User: The target is a C_GCAxxG_C_C family protein from Planctomycetota, and the binder is a nanobody; both chains are numbered sequentially.
Target sequence: MKSKEAVSYYRGKENFNCAQAILKAYQEDFNITDQQILEYKKFGGGKAEGGVCGALFAAKKLIHNEDISNHVEQHFSKAAGAITCREVLSLKQLSCHKCVENIAESLDEYLKGKK
Starting nanobody: QVQLQESGGGLVQAGGSLTLSCAVSGLTFSDYHMGWFRQAPGKEREFVAAIGSGLGNTYYTDSVKGRFTISRDNAKNTVFLQMNSLKPEDTAVYYCAAAKNVIRLRRLEEEDADYWGQGTQVTVSS

Structure prediction before any mutation:
């Protein structure tokens, strides 16, 4: 459910990038402010550290456990073939919308986990 | 060696304000989620507030929401707790805690913490 919402925010009415779409979809779950979403505009188009896909970058900032964060990255890498925006786009294994969907599904699983 | 050093506690009148600080050394501060707990006389230590290492998102226990603000300065390896509109019920020893891995920071528990400070006394008089 949140995964469909996240995909809808990507290039939606507010023209959110991948990272902003993730933050917006999970805003209530992680107490994200509108200002934080706005600040993540600068991480679109491979501008995040290491050129990492914006959706993956946002998820790693939201997940408070290094093992879970690494698992999400590995799961994304297996599906997309890589973790950077440039490589993902070049390989064409996942579209940008599917990248957002993949990450959102991993966050849904993270949020279902026991506390 | 890791050290968490709280400061800023003391005696204050009800309705007053205090700012607690916790200076952290011996770890990569930017990798750690930070929290404040408190322990009133005769009670178990309870969660007060937490701030994430990544996004910097914050969480508060209901009784302090709107009155307390947690913040961090990664350049100074310091976490702060601004306490406004203090009540006698806020009287406690306040502890700084550092945790590298938690499942849900909004439900930070004592066993999640890797390191603890020694505590600073806050006393709110009526």
């Amino acid at each position: 459910m949140k995964s469909k919402e996240a995909v809808s925010y990507y290039r939606g009415k507010e023209n959110f990038n991948c990272a902003q779409a993730i933050l917006k979809a999970y805003q209530e779950d992680f107490n994200i402010t509108d200002q934080q979403i706005l600040e993540y505009k600068k991480f679109g188009g491979g501008k995040a550290e290491g050129g990492v896909c914006g959706a993956l970058f946002a998820a790693k900032k939201l997940i408070h456990n290094e093992d879970i964060s690494n698992h999400v990255e590995q799961h994304f890498s297996k599906a997309a073939g890589a973790i950077t925006c440039r490589e993902v786009l070049s390989l064409k294994q996942l579209s940008c919308h599917k990248c957002v969907e993949n990450i959102a599904e991993s966050l849904d699983e993270y949020l279902k986990g026991k506390k | 060696q890791v050290q968490l050093q709280e400061s800023g506690g003391g005696l204050v009148q009800a309705g007053g304000s205090l700012t607690l600080s916790c200076a952290v050394s011996g770890l990569t501060f930017s990798d750690y989620h930070m929290g404040w707990f408190r322990q009133a006389p005769g009670k178990e230590r309870e969660f007060v507030a937490a701030i994430g290492s990544g996004l910097g998102n914050t969480y508060y226990t209901d009784s302090v929401k709107g009155r307390f603000t947690i913040s961090r300065d990664n350049a100074k390896n310091t976490v702060f707790l601004q306490m406004n509109s203090l009540k006698p019920e806020d009287t406690a020893v306040y502890y700084c805690a550092a945790a590298k891995n938690v499942i849900r920071l909004r439900r930070l528990e004592e066993e999640d913490a890797d390191y603890w400070g020694q505590g600073t006394q806050v006393t709110v008089s009526s």
The structures are modelled, and every effect on binding given here rests on a computed interface score, not on an experiment. Step 1 puts two mutations in CDR3, V102A and R107Y. What happens?

Advisor: The modelled interaction gets weaker, so the starting design remains the incumbent. V102 pairs backbone to backbone with the target's H64 and also rests its side chain there. R107 hydrogen-bonds through its backbone to the target's K115 and lies against it. The variant's pose is too uncertain to show what replaces these contacts, and the old ones alone don't explain the drop.

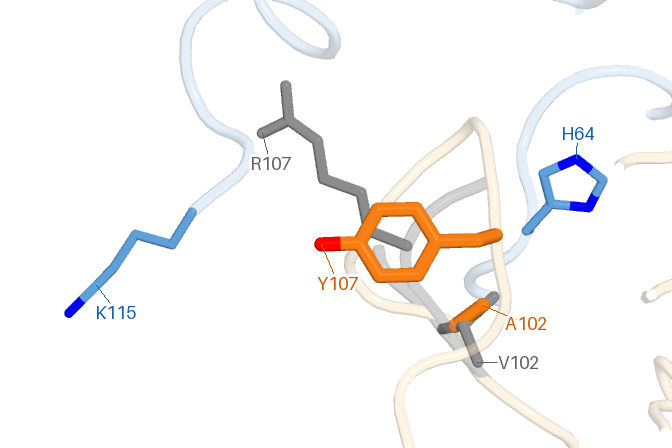
V102A and R107Y near the target's H64 and K115, with the old side chains in gray, the new ones in orange and the target's residues in blue. Dashes in these pictures mark polar contacts in a single prediction; a bond that most other predictions lack is treated as absent in the text.

User: Step 2 keeps V102A and R107Y together and adds R104F, again on the starting design. How does the trio do?

Advisor: It is a poorer predicted binder than the incumbent, which stays unchanged. R104's side chain hydrogen-bonds to the backbone of the target's L111 and packs against that residue. Phenylalanine can't make that hydrogen bond, which may contribute. Still, three mutations arrive together and their new contacts can't be read reliably, so none can be singled out.

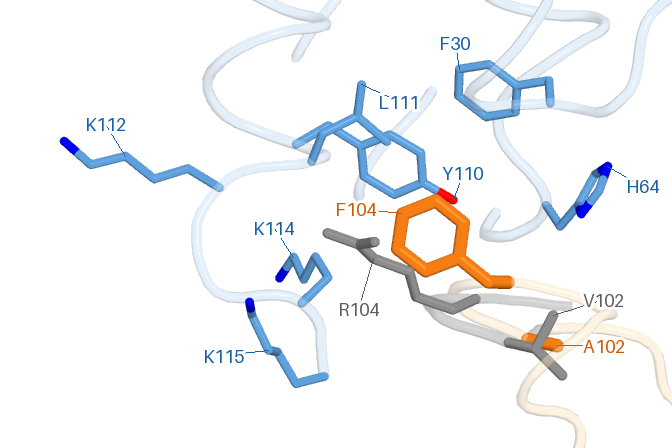
R104F and V102A, with the target's H64, Y110, L111 and K115 among the residues drawn.

User: Step 3 returns to the starting design with A99V, I103Q and R104F, all in CDR3. What is the effect?

Advisor: Predicted affinity increases, and all three mutations carry forward into a new incumbent. Q103 keeps the backbone hydrogen bond to the target's Y110 and adds one from its side chain to Y110's backbone, while I103's contact with the target's K115 goes. F104 gives up R104's hydrogen bond but lies across the target's Y110, L111, G113 and K114. Neighbouring L105 gains a backbone hydrogen bond to the target's H64. The broad nonpolar face of F104 is a likely help, though the trio isn't separated. Position 99 has no steady target contact before or after.

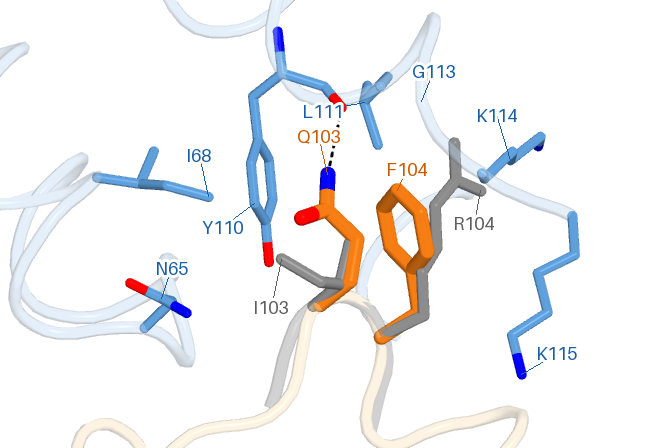
I103Q and R104F beside the target's Y110, L111, G113 and K114.

User: Step 4 pairs L55R in CDR2 with N101A in CDR3. Does the incumbent hold?

Advisor: It does: the pair is predicted to bind far more weakly. L55 nestles against the target's I32, Q36 and Y40, and its backbone pairs with that of the target's K61. N101 touches the target's N65 and uses its side chain to hydrogen-bond to the backbone of E66. Arginine puts a positive charge in leucine's place, close to K61, and alanine can't replace the side-chain hydrogen bond. Either loss could matter, but the new pose is unreliable.

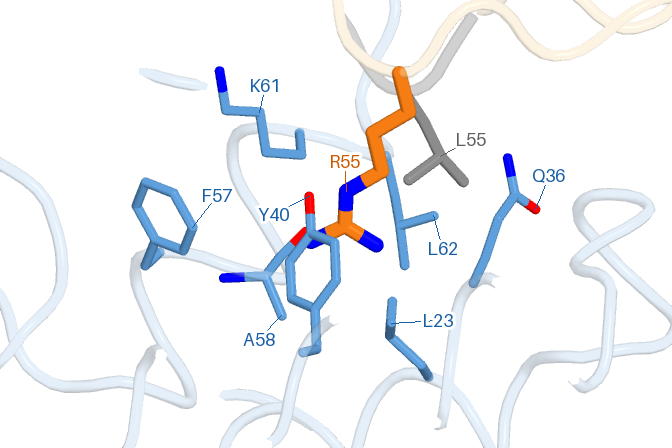
L55R laid onto the earlier design's pose, with the target's Q36, Y40 and K61 among the residues drawn.

User: Step 5 tries N57T in CDR2 with R107Y in CDR3. Which way does it go?

Advisor: The predicted effect is positive, and both mutations join the incumbent. N57's side-chain hydrogen bond to the backbone of the target's F30 gives way to T57 packing on F30. R107 loses its hydrogen bond and contact with the target's K115, and Y107 finds no steady partner. Removing a positive charge beside a lysine may ease repulsion. Yet R107Y also belonged to the weaker combinations of steps 1 and 2, so its own share is unclear.

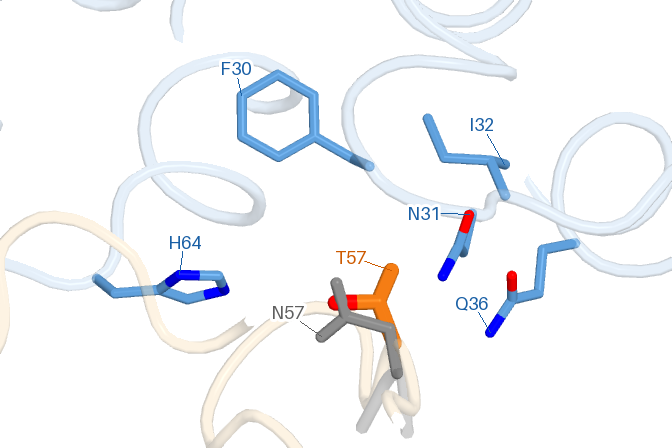
N57T beside the target's F30, N31 and I32.

User: Step 6 changes two CDR3 residues, N101S and F104D. What follows?

Advisor: The modelled interaction gets much weaker, and the incumbent stays. N101 holds the target's N65 and E66, while F104 covers Y110, L111, G113 and K114 on the target. Aspartate is small and charged, so it probably can't replace phenylalanine's nonpolar contact, even with a lysine nearby. The variant isn't placed confidently, and N101S may share the blame.

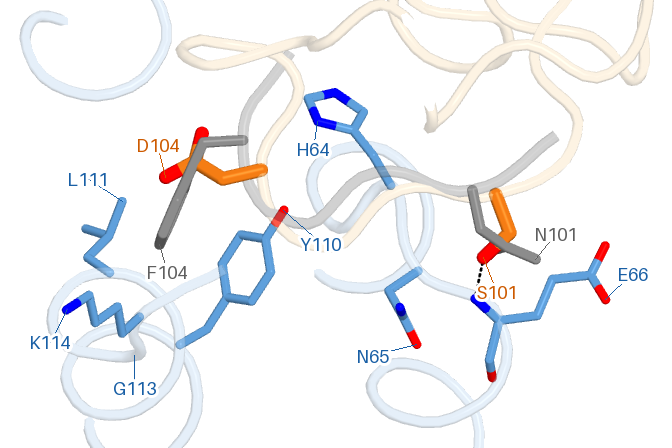
N101S and F104D, with the target's N65, E66, Y110 and K114 among the residues drawn.

User: Step 7 combines Y59E in CDR2 with F104Q and L105Y in CDR3. How does that compare?

Advisor: Against the incumbent, which is kept, this is a far poorer predicted binder. Y59's side chain hydrogen-bonds to the backbone of the target's F30 and packs on F30, N31 and H64. L105 meets the target's H64 through both backbone and side chain. Y59E and F104Q each remove an aromatic ring from the interface, a plausible cost. No dependable new contacts emerge, and the three effects can't be divided.

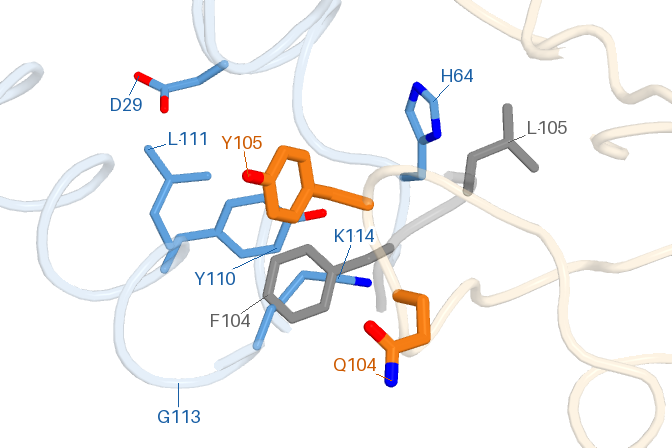
F104Q and L105Y near the target's H64, Y110, L111 and K114.

User: Step 8 is confined to CDR2, with G56D and Y59L. What does the prediction say?

Advisor: Predicted affinity decreases sharply, leaving the incumbent in place. G56 makes only slight contact with the target's Q36, whereas Y59 engages F30, N31 and H64 on the target. Leucine is nonpolar but has neither tyrosine's ring nor its hydroxyl, so the hydrogen bond to F30's backbone can't survive. That is a reasonable suspect, although G56D comes along and the new pose is unclear.

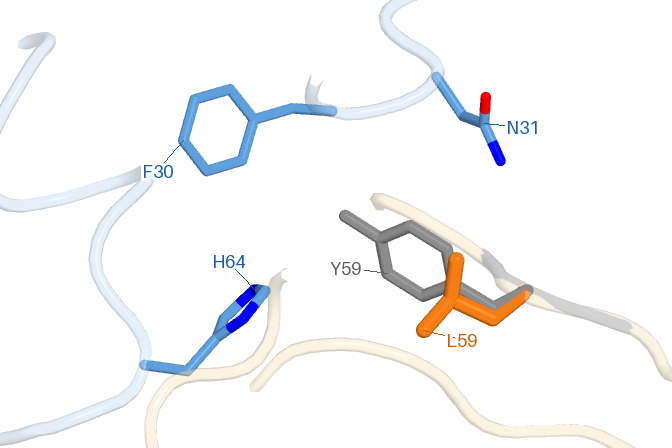
Y59L laid onto the earlier design's pose, with the target's F30, N31 and H64.

User: Step 9 takes G54S in CDR2 and L105Y in CDR3. Is the incumbent replaced?

Advisor: No, the pair is predicted to bind far more weakly. G54 merely grazes the target's K61, while L105 sits on the target's H64 and hydrogen-bonds to it through its backbone. Tyrosine is much bulkier than leucine and may not fit there, which would also suit step 7. G54S remains a possible cause, since the model gives no trustworthy arrangement for either new residue.

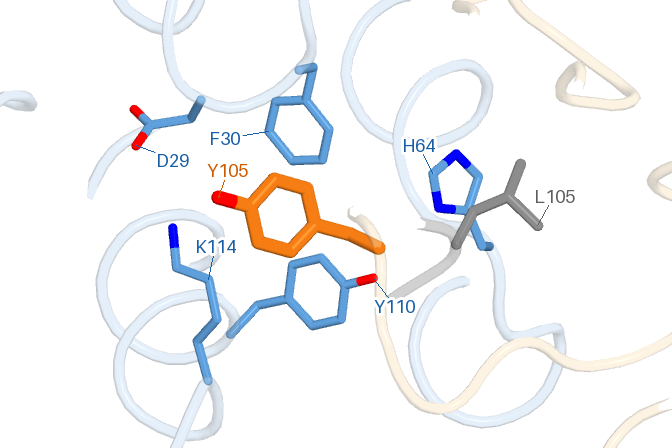
L105Y laid onto the earlier design's pose, with the target's F30, H64 and Y110 among the residues drawn.

User: Step 10 brings together Y59M, N101Q and Q103H. What is the outcome?

Advisor: The predicted effect is strongly negative, so nothing carries over. Besides Y59's and N101's contacts, the change affects Q103, whose backbone hydrogen-bonds to the target's Y110 and whose side chain reaches the backbone of G113. Methionine can't supply tyrosine's hydroxyl hydrogen bond, one likely loss. The replacements can't be placed with confidence, so Q103H can't be judged alone.

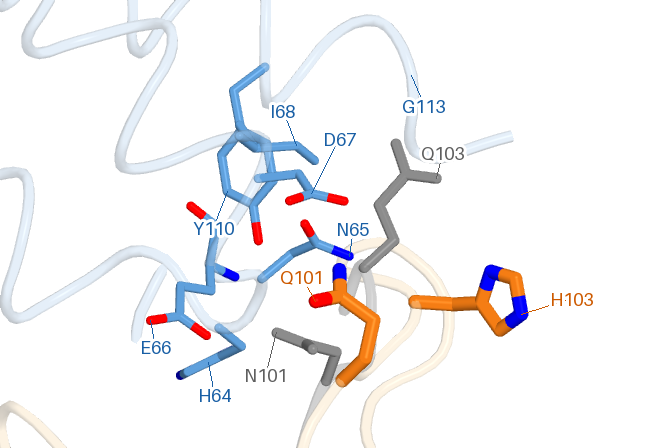
N101Q and Q103H laid onto the earlier design's pose, with the target's N65, E66, Y110 and G113 among the residues drawn.

User: Step 11 tests two conservative mutations, T58S in CDR2 and N101Q in CDR3. Do they change much?

Advisor: They make a poorer predicted binder, by a plain margin, and the incumbent stands. Yet S58 keeps the backbone hydrogen bond to the target's N31. Q101 keeps its side-chain hydrogen bond to E66's backbone and touches both N65 and E66 on the target. T57 and Q103 even gain contact with the target's I32 and I68, respectively. The contacts therefore don't explain the decline.

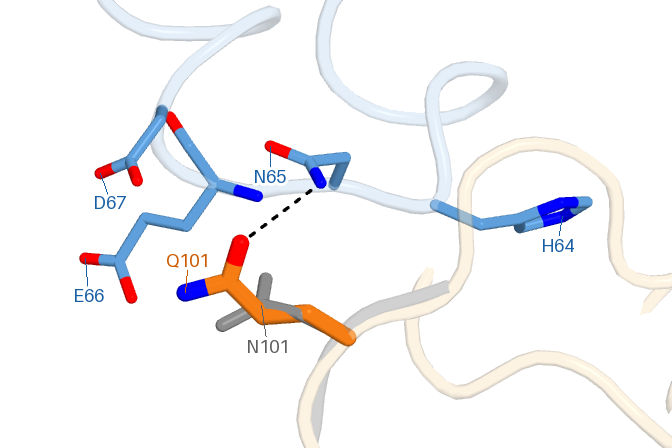
N101Q beside the target's H64, N65, E66 and D67.

User: Step 12 swaps H33F in CDR1 and Y107H in CDR3. What now?

Advisor: The modelled interaction becomes far weaker, and the incumbent is retained. H33's side chain hydrogen-bonds to the backbone of the target's H64 and packs against that residue. Phenylalanine keeps an aromatic ring but can't form the hydrogen bond, a probable part of the loss. Y107 has no steady target contact to lose, though Y107H can't be cleared, as the new pose is uncertain.

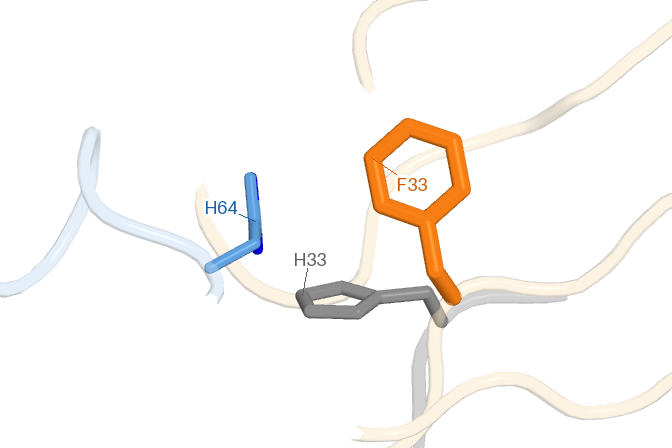
H33F beside the target's H64.

User: Step 13 joins Y59Q with N101A. How does the pair fare?

Advisor: Much worse than the incumbent, which stays: predicted affinity falls by a large margin. Glutamine is polar but lacks the aromatic surface that Y59 sets against the target's F30, N31 and H64. Alanine can't make N101's side-chain hydrogen bond to E66's backbone. Both losses are plausible causes, but the model doesn't resolve the new contacts or separate the two.

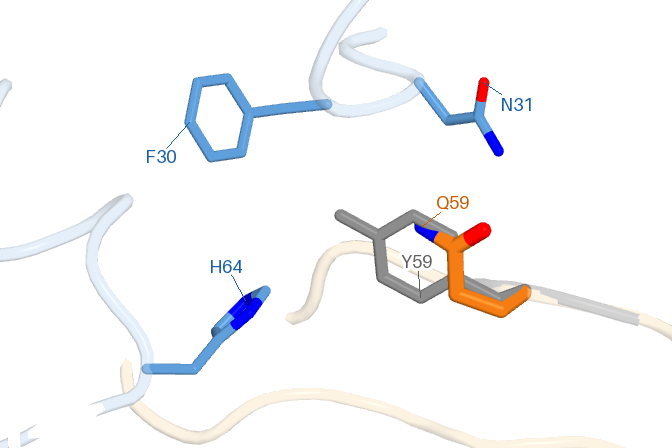
Y59Q laid onto the earlier design's pose, with the target's F30, N31 and H64.

User: Step 14 puts N101D and F104S into CDR3. What is predicted?

Advisor: A far weaker interaction, so neither mutation is kept. Aspartate places a negative charge near the target's E66, where repulsion is likely. Serine is too small to cover the target's Y110, L111, G113 and K114 as F104 does. How the two share the loss is unknown, and the variant's own contacts are not reliably modelled.

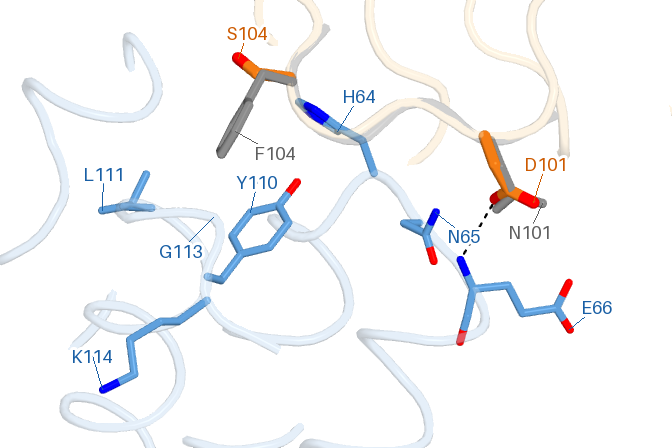
N101D and F104S, with the target's E66, Y110, L111 and K114 among the residues drawn.

User: Step 15 combines G52S in CDR2 with V102A in CDR3. Does V102A behave as before?

Advisor: Not in this setting: the pair is predicted to bind far more tightly, and both mutations enter the incumbent. A102 keeps the backbone pairing with the target's H64, and S52 just reaches that residue. Y59 gains a hydrogen bond to H64 but leaves N31. Q103 adds contact with the target's G113 and K114, while F104 moves off L111 and G113 and now meets F30, H64, Y110 and K114. Alanine's smaller size may suit this rearranged interface, but steps 1 and 2 show that V102A depends on its company, and G52S is not tested alone.

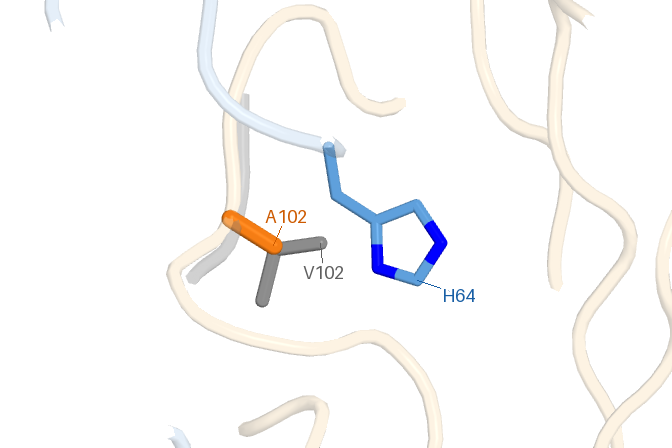
V102A beside the target's H64.

User: Step 16 places arginine at two CDR3 positions, F104R and Y107R. What does that do?

Advisor: It is a far poorer predicted binder, and the incumbent holds. R104 only skims the target's H64 and K114, and R107 loses Y107's contact with K114. Elsewhere, Y59's hydrogen bond to H64 and both of Q103's hydrogen bonds disappear. New contacts from S52 to H64, Y59 to N31 and L105 to F30 don't make up for this. Two added positive charges near the target's K114 and K115 probably repel them.

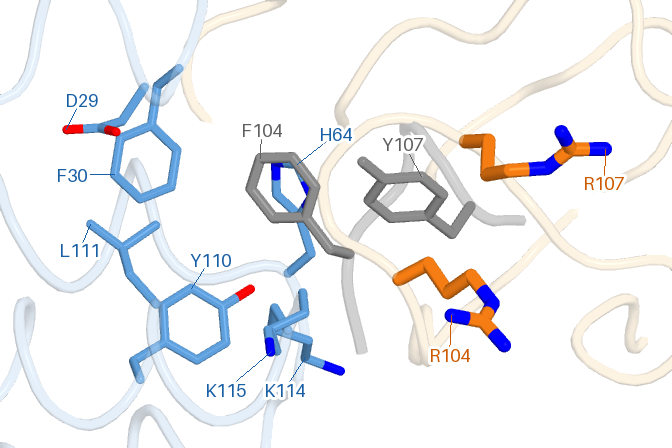
F104R and Y107R, with the target's F30, H64, K114 and K115 among the residues drawn.

User: Step 17 makes three mutations, G54S and L55F in CDR2 and F104G in CDR3. Where does it land?

Advisor: Far below the incumbent in predicted affinity, so it is not adopted. Glycine has no side chain to replace F104's contacts with the target's F30, H64, Y110 and K114, a likely cost. L55F enlarges a residue that already fits against I32, Q36 and Y40 on the target, and may add to the loss. The new pose is too unsure to apportion it.

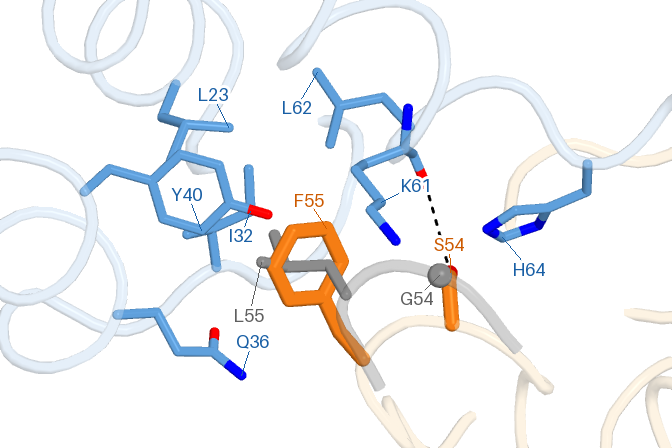
G54S and L55F, with the target's I32, Q36, Y40 and K61 among the residues drawn.

User: Which design is best overall, and what does this target want from a binder?

Advisor: The best is the incumbent from step 15, predicted to bind far more tightly than the start. It carries G52S, N57T, A99V, V102A, I103Q, R104F and R107Y.
Final nanobody: QVQLQESGGGLVQAGGSLTLSCAVSGLTFSDYHMGWFRQAPGKEREFVAAISSGLGTTYYTDSVKGRFTISRDNAKNTVFLQMNSLKPEDTAVYYCAAVKNAQFLRYLEEEDADYWGQGTQVTVSS

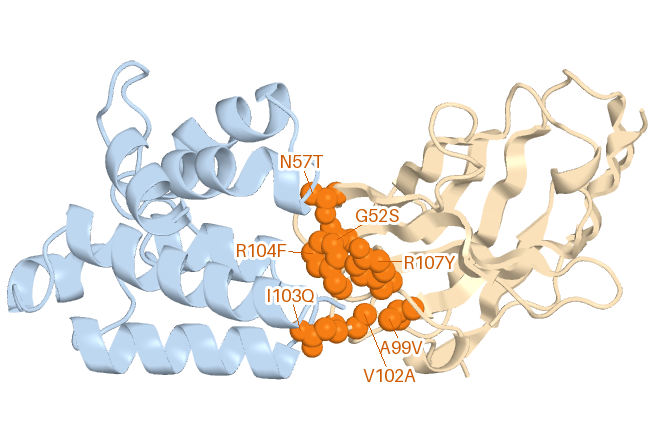
The whole final complex, with the target in pale blue, the binder in pale orange and the side chains that differ from the start as orange spheres.

The predictions favor a nonpolar, leucine-sized side chain at 55, against the target's I32, Q36 and Y40; the arginine and phenylalanine variants both do worse. At 59 they favor tyrosine, which combines a ring with a hydroxyl near the target's F30 and H64. At 104 they favor an aromatic residue over charged, small polar or absent side chains.

N101 is best left alone: alanine, serine, aspartate and even glutamine all appear in weaker designs. H33 and L105 also look worth keeping at the target's H64, and Q103 serves well by hydrogen-bonding near Y110 and G113. Avoid adding positive charge near the target's K114 and K115, and be wary of G54S, which appears only in weaker combinations.

Every step changes several residues at once, so these are leanings rather than isolated effects. V102A is the clearest caution: the same mutation sits in both weaker and stronger predicted designs, depending on what surrounds it.